# Mutating a nanobody against a bacterial plasmid stabilization system protein

The target, a bacterial plasmid stabilization system protein, had the sequence: MPEAVEDTGRLINFLQEKNPEAAVRAAQALQKGTNTLSTFPELGHSMNDGTERREFFIPFGAGSYVLRYIISEQTLVIVRVWHSRENRK

The starting nanobody had the sequence: QVQLQESGGGLVQAGGSLRLSCAASGSISNIILMGWYRQAPGKQRELVAHSDEGDDIAYADSVKGRFTISRDNAKNTVYLQMNSLKPEDTAVYYCNAQIRISIFVYRFYWGQGTQVTVSS

Folding the sequences together gives this model.
């Protein structure tokens, strides 16, 4: 999704400027985490906000990346990506 | 579009063996993972085994040592060899294929399911 692409670019660029090796590991963690989520879509938690949205946490460093996603029988779509220390809506 | 064709299910006595097959056809070039799930009456569907293109294999704990997944990439076919079958293995077994459209979008394809019944 466009927002998830922009979210990921923002998060990786933040690390790239400070610690390029950490940026590589973050990108790898995100890709591994999204593959894991596709295999086990129920690993995340419902947002309990009356929507079908769910969140899955990928440990990284002292925090986590948060994948917000929607699943159906036929698809998994990641709609947003945040770091656990961000204000997300 | 991906179509999955399952075969090999049936009725077998406890301690017996079955081999399931699932052939994928259609737009198959982007399949990143194939596997088997099962669903017994009144239970949630659960992973049995899966194999990705990198030969990473995972099994549910309940089938480790008894079931073996294998994959023939030239034929786009996945197999599940089921040995030492128990009545608890009775379920509909579904083939699954996953295609990554992008890092953020995955598509799942499912077979129609094949019944495995293990009698005591």
């Amino acid at each position: 999704m466009p927002e998830a692409v922009e979210d990921t670019g923002r998060l990786i660029n933040f690390l790239q400027e400070k610690n390029p090796e950490a940026a590589v590991r973050a990108a790898q963690a995100l890709q591994k985490g999204t593959n894991t989520l596709s295999t086990f879509p129920e690993l995340g938690h419902s947002m309990n906000d009356g929507t079908e949205r769910r969140e899955f946490f990928i440990p990284f460093g002292a925090g986590s990346y948060v994948l917000r996603y929607i699943i159906s029988e036929q698809t998994l779509v990641i709609v947003r990506v945040w770091h656990s220390r961000e204000n997300r809506k | 579009q991906v179509q999955l064709q399952e075969s090999g299910g049936g009725l077998v006595q406890a301690g017996g063996s079955l081999r399931l097959s699932c052939a994928a056809s259609g737009s198959i070039s982007n399949i990143i993972l194939m596997g088997w799930y099962r669903q017994a009456p009144g239970k949630q569907r659960e992973l049995v085994a899966h194999s990705d293109e990198g030969d990473d294999i995972a099994y549910a704990d309940s089938v480790k040592g008894r079931f073996t997944i294998s994959r023939d990439n030239a034929k786009n076919t996945v197999y599940l060899q089921m040995n030492s079958l128990k009545p608890e293995d009775t379920a509909v077994y579904y083939c699954n294929a996953q295609i990554r459209i992008s890092i953020f979008v995955y598509r799942f394809y499912w077979g129609q399911g094949t019944q495995v019944t293990v009698s005591s």

The site comprised helical target residues, including Ala4, Val5, Thr8, Thr34, Asn35, Ser38 and Thr39, and a strand running through Leu76 and Ile78. The nanobody's CDR3 lay along this edge, with Phe104, Tyr106 and Phe108 forming backbone hydrogen bonds to target Ile78, Leu76 and Gln74, respectively. Both chains are numbered sequentially, without an antibody numbering scheme. All structures and binding effects were computed rather than measured, and may be mistaken.

## 1. F108Q

The mutation F108Q lowered predicted affinity. In CDR3, Phe108 had rested against target Ser38, Pro41, Gln74, Thr75 and Leu76. With glutamine, the nanobody could not be placed reliably on the target, perhaps because the polar amide offered nothing in exchange for the ring's packing.

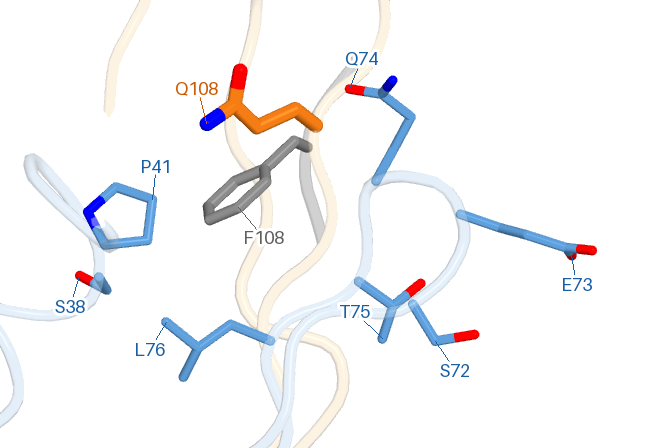
F108Q near target Ser38, Pro41, Gln74 and Leu76, with the old side chain gray, the new one orange and target residues blue. Throughout, dashed lines are the polar contacts of just the one model drawn; the text counts only contacts that most of the models share.

## 2. L33S, F104Y, Y106M and F108D

Together, L33S in CDR1 and F104Y, Y106M and F108D in CDR3 left computed binding about level and were not retained. Tyr104 added a hydrogen bond to target Thr8. However, Met106 lacked the tyrosine's bonds to target Thr34 and Asn35, and Asp108 kept only its backbone bond. Ser33, like the leucine, just grazed target Thr39. Gains and losses may have cancelled.

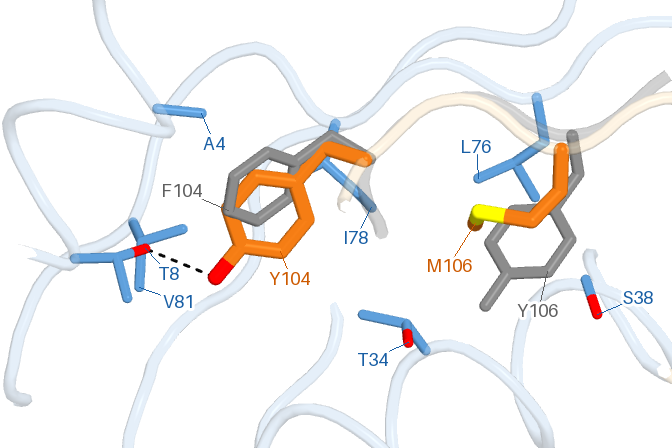
F104Y and Y106M with target Thr8, Thr34, Ser38, Leu76 and Ile78.

## 3. F108R

F108R was predicted to be harmless but no improvement, so the starting nanobody remained the best design so far. Arginine gave up the ring's packing and instead hydrogen-bonded to the backbone of target Thr39, while the pairing with target Gln74 survived. A long hydrogen-bond donor could apparently stand in for the ring.

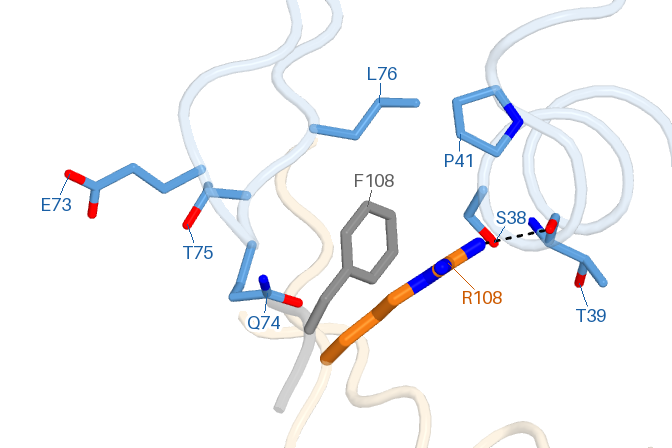
F108R beside target Ser38, Thr39 and Gln74.

## 4. F104L

Computed binding went down sharply with F104L. Phe104 had nestled among target Ala4, Val5, Ile78 and Val81, between helix and strand, whereas the leucine variant gave no dependable complex. Leucine is also hydrophobic, so the loss suggested that this pocket needed the size or flatness of a ring.

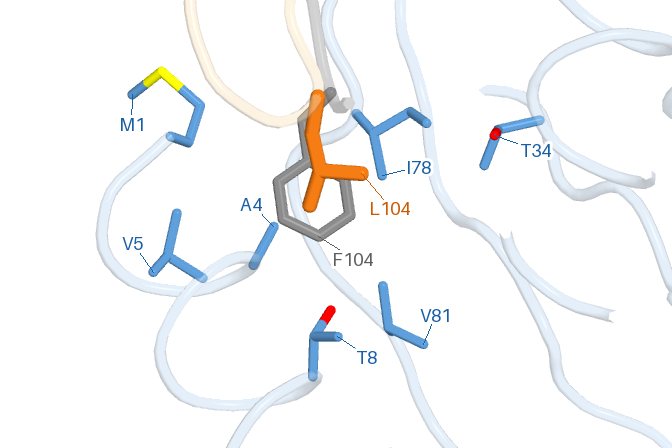
F104L among target Ala4, Val5, Ile78 and Val81.

## 5. F108N

F108N made a much poorer predicted binder. Its position on the target was uncertain, so no new contacts could be assigned. Asparagine plausibly lacked both phenylalanine's surface for covering target Pro41 and Leu76 and arginine's reach toward the helix backbone.

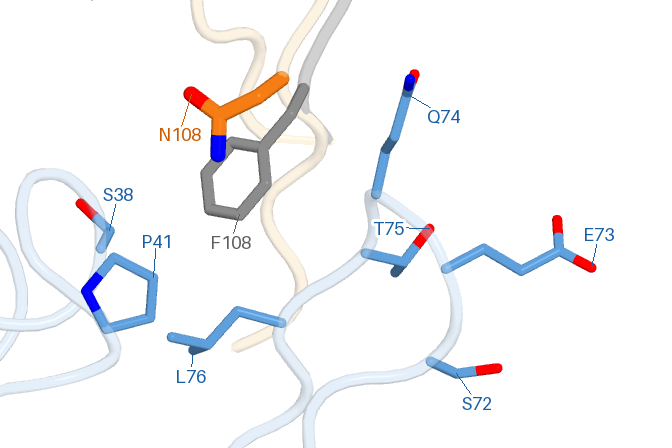
F108N near target Ser38, Pro41, Gln74 and Leu76.

## 6. F108H

With F108H, predicted affinity was again far lower, and no reliable binding arrangement emerged. Histidine's smaller, more polar ring evidently did not reproduce phenylalanine's fit against target Ser38, Pro41 and Leu76. Aromatic character alone seemed insufficient here.

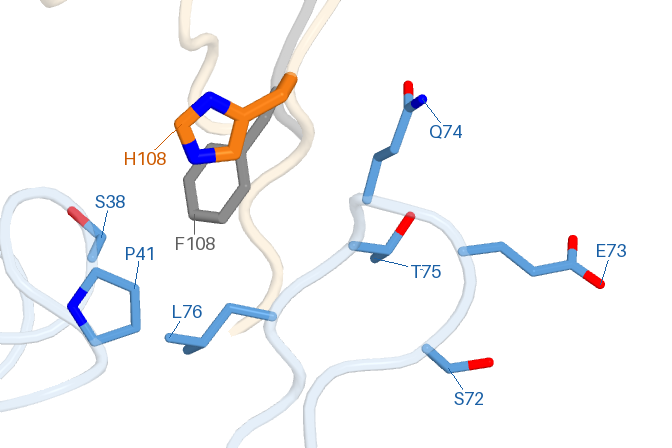
F108H alongside target Pro41, Gln74, Thr75 and Leu76.

## 7. Q98I

Q98I was predicted to bind better and became the best design so far. Near the start of CDR3, Gln98 had hydrogen-bonded to the side chain and backbone of target Ser38. Isoleucine instead packed against target Ser38 and Thr39, while the nanobody's Phe108 lost contact with target Pro41. A snug nonpolar fit may have been worth more than hydrogen bonds that water could equally supply.

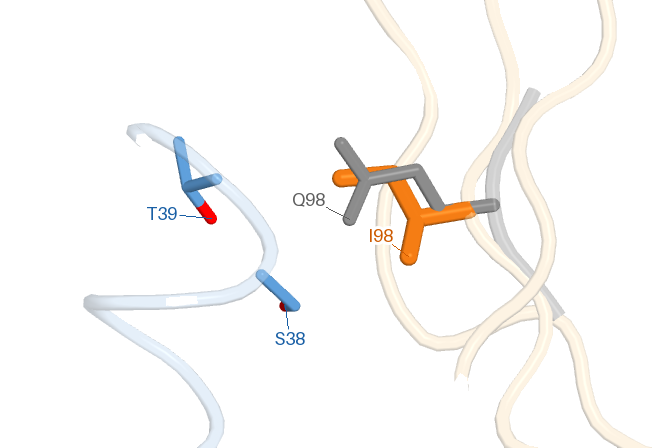
Q98I against target Ser38 and Thr39.

## 8. F104L

Repeated on the Ile98 design, F104L was predicted to be very harmful. Phe104 had still contacted target Ala4, Val5 and Ile78, and leucine once more left the complex poorly defined. The gain at position 98 apparently could not compensate for removing this ring.

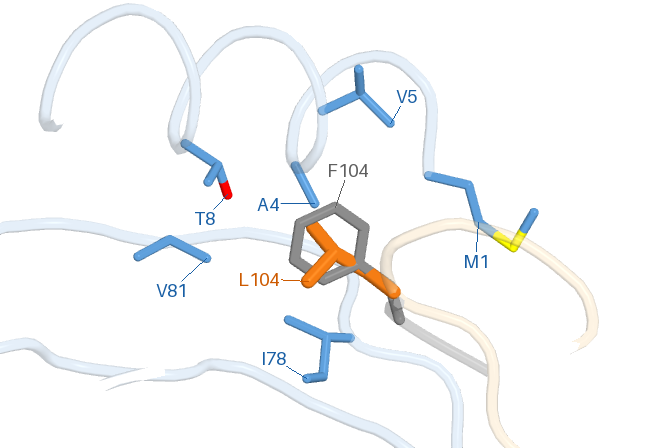
F104L near target Ala4, Val5, Thr8 and Ile78.

## 9. F104Y

Computed binding went up with F104Y, which was carried forward. Tyrosine preserved the contacts with target Ala4, Val5 and Ile78, extended them to Thr34 and Val81, and hydrogen-bonded to Thr8. The pocket thus seemed to suit a ring with a polar tip, a benefit that the accompanying mutations may have masked in round 2.

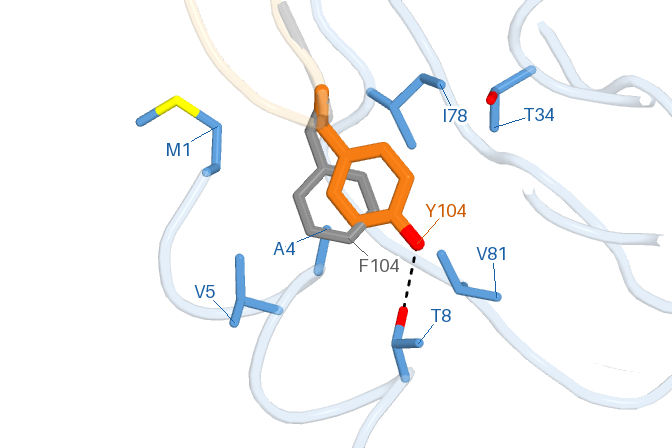
F104Y with target Ala4, Thr8, Thr34, Ile78 and Val81.

## 10. F108R

In the design carrying Ile98 and Tyr104, F108R raised predicted affinity and was adopted. Phe108 had by then packed only against target Gln74 and Leu76. Arginine bonded to the backbone of both Ser38 and Thr39 at the end of a target helix, where exposed carbonyl oxygens typically welcome a positive donor. Compared with round 3, there was less packing to lose and more hydrogen bonding to gain, which may explain the different result.

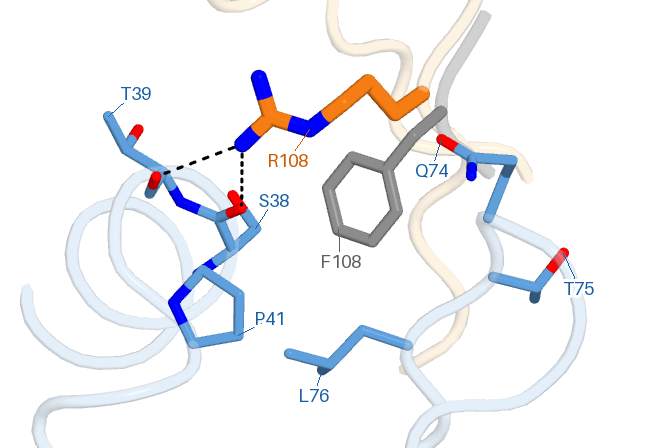
F108R with target Ser38, Thr39, Gln74 and Leu76.

## 11. I32V, I98V, Y104V and Y106W

The combination of I32V, I98V, Y104V and Y106W was predicted to bind worse. Val32 in CDR1 still met target Asn35, but Val98 only brushed target Ser38, and Val104 lost target Thr8, Thr34 and Val81. Trp106 reached target Ile78 while forfeiting hydrogen bonds to Gln31 and Asn35. Shrinking two well-fitted side chains probably contributed, although no mutation was isolated.

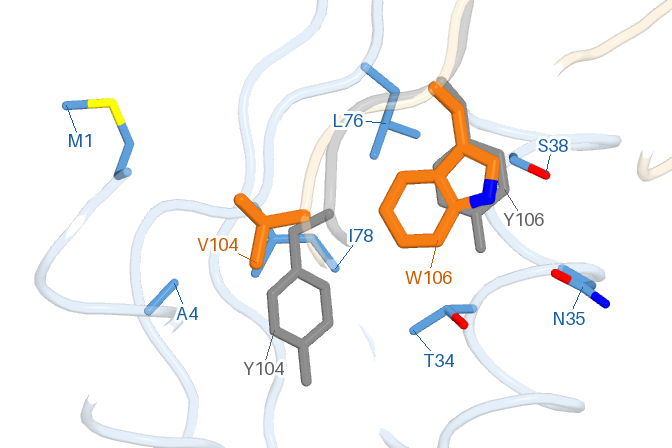
Y104V and Y106W among target Ala4, Thr34, Ser38, Leu76 and Ile78.

## 12. L33F, R100Y, Y106T and R108S

Predicted affinity fell when L33F, R100Y, Y106T and R108S were introduced together. Phe33 touched target Asn35 in place of Thr39, and Tyr100 bonded to target Asn35 in place of Gln31. Thr106 bonded to target Ser38 but lost the tyrosine's packing, while Ser108 reached the backbone of Ser38 but not Thr39. The new contacts apparently did not repay these losses.

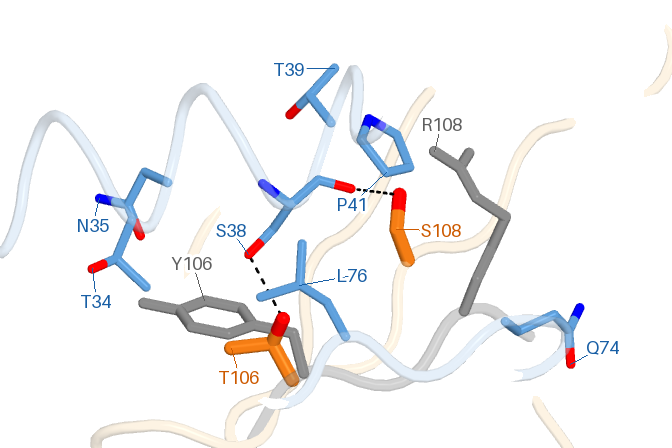
Y106T and R108S beside target Asn35, Ser38, Thr39 and Leu76.

## 13. Y104R

Y104R produced a far poorer predicted binder. Arginine retained the hydrogen bonds to target Thr8 and Ile78 but no longer packed against Val5, Thr34 or Val81. The bond to Thr8 was therefore not enough, presumably because a flexible, charged side chain fitted this largely nonpolar pocket badly.

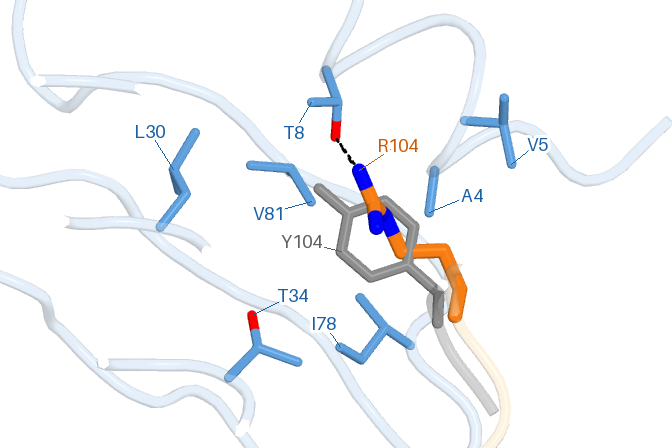
Y104R among target Val5, Thr8, Thr34, Ile78 and Val81.

## 14. I32V, H50Y, I98H and I103A

Computed binding dropped steeply with I32V, H50Y, I98H and I103A. Tyr50 in CDR2 added contact with target Thr39, but Val32 let go of target Asn35, His98 lost target Ser38, and Ala103 lost a marginal touch on target Val5. The unchanged Arg108 also lost both bonds to the helix backbone. Disruption around target Ser38 was a plausible cause, though no single mutation could be blamed.

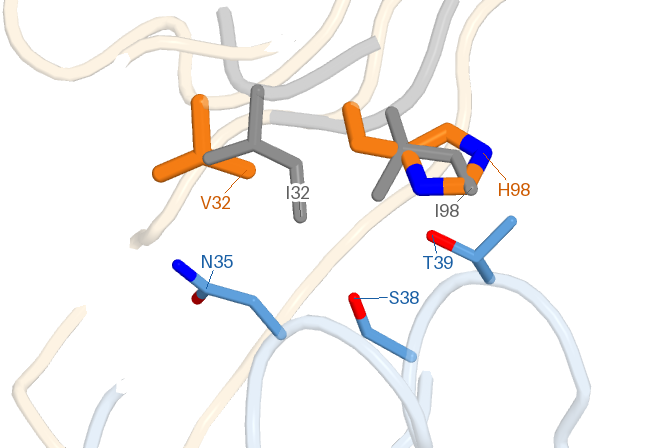
I98H and I32V near target Asn35, Ser38 and Thr39.

## 15. R107K

R107K was predicted to be neutral and was not kept. Both arginine and lysine only skimmed target Gln74 and Thr75. The exchange preserved the positive charge at a CDR3 position whose side chain seemed to contribute little.

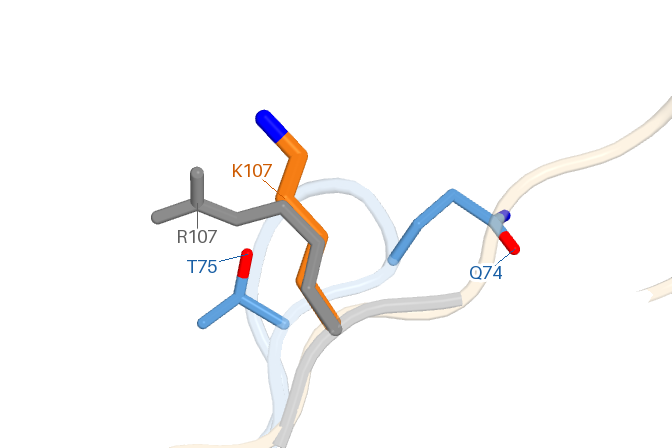
R107K next to target Gln74 and Thr75.

## 16. I98L, Y104T, Y106T and R108E

A variant bearing I98L, Y104T, Y106T and R108E was predicted to bind much worse, and no trustworthy complex was obtained. It lacked both tyrosine rings, altered the shape resting on target Ser38 and Thr39, and reversed the charge that had faced their backbone. Any of these changes could have contributed.

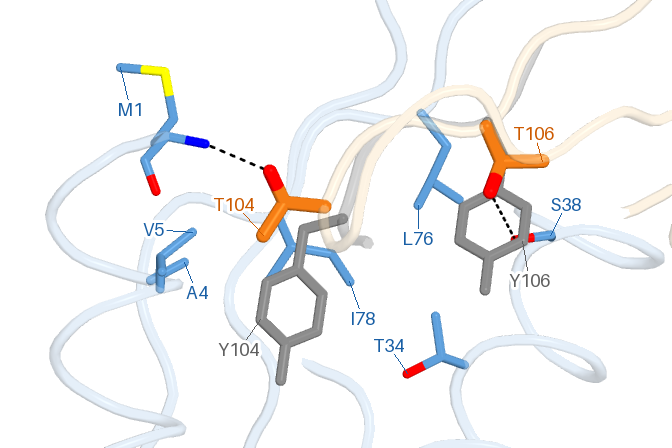
Y104T and Y106T with target Ala4, Thr34, Ser38, Leu76 and Ile78.

## 17. R100Q

Predicted affinity was essentially unchanged by R100Q, and arginine stayed. Arg100 in CDR3 had hydrogen-bonded to target Gln31, whereas glutamine found no lasting partner. The nanobody's Tyr106 also lost its bond to target Asn35. These polar contacts therefore appeared dispensable.

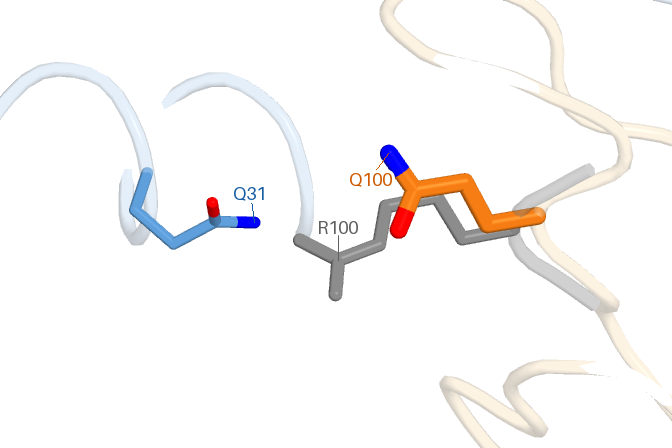
R100Q near target Gln31.

## 18. D55G, A58L, V105I and Y106N

D55G, A58L, V105I and Y106N were jointly predicted to be helpful and gave a new best design. In CDR2, position 55 remained out of steady contact and Leu58 grazed target Phe40. Ile105 rested on target Val77, as valine had. Asn106 gave up side-chain contacts with target Gln31, Thr34 and Leu76, but bonded to Asn35 and Ser38 and kept the backbone pairing, while Tyr104 lost target Val5. A compact amide may suit these polar helix residues, but the contacts did not clearly explain the gain or single out a mutation.

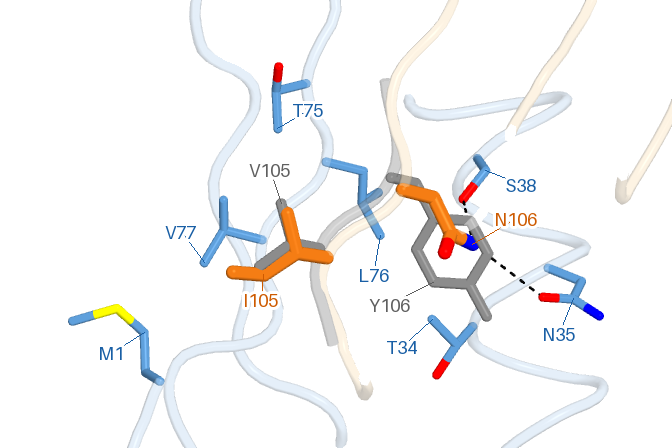
Y106N and V105I with target Asn35, Ser38, Leu76 and Val77.

## The final design and the target's preferences

The best design overall carried D55G, A58L, Q98I, F104Y, V105I, Y106N and F108R. It was predicted to bind far better than the starting nanobody, with a confidently modelled interface.

Its sequence was: QVQLQESGGGLVQAGGSLRLSCAASGSISNIILMGWYRQAPGKQRELVAHSDEGGDILYADSVKGRFTISRDNAKNTVYLQMNSLKPEDTAVYYCNAIIRISIYINRRYWGQGTQVTVSS

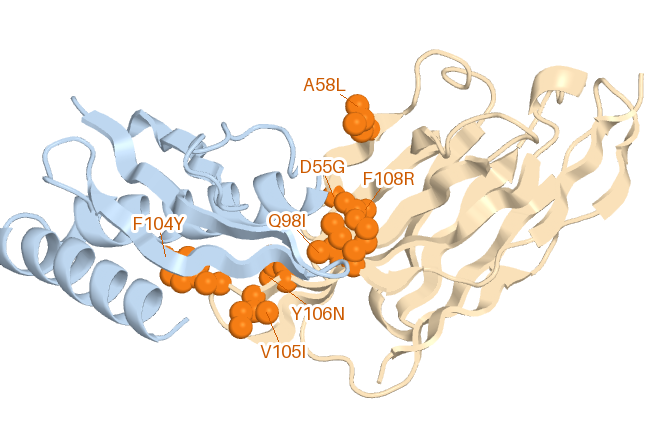
The final complex, with the target pale blue, the nanobody pale orange and side chains that differ from the start as orange spheres.

The predictions favored a CDR3 paired through the backbone of positions 104, 106 and 108 with target Ile78, Leu76 and Gln74. Position 104 was best served by an aromatic ring, preferably tyrosine, filling the pocket between helix and strand and bonding to target Thr8. Isoleucine suited position 98, over target Ser38 and Thr39. With those two in place, arginine was preferred at 108, where it reached the backbone of the same target residues.

Asparagine at 106, facing target Asn35 and Ser38, and isoleucine at 105, against target Val77, were supported only as part of a group. Positions 100 and 107 tolerated the polar replacements tried. The predictions argued against leucine or arginine at 104 and against glutamine, asparagine or histidine at 108, and combinations that shrank the side chain at 104 or displaced isoleucine from 98 also fared poorly.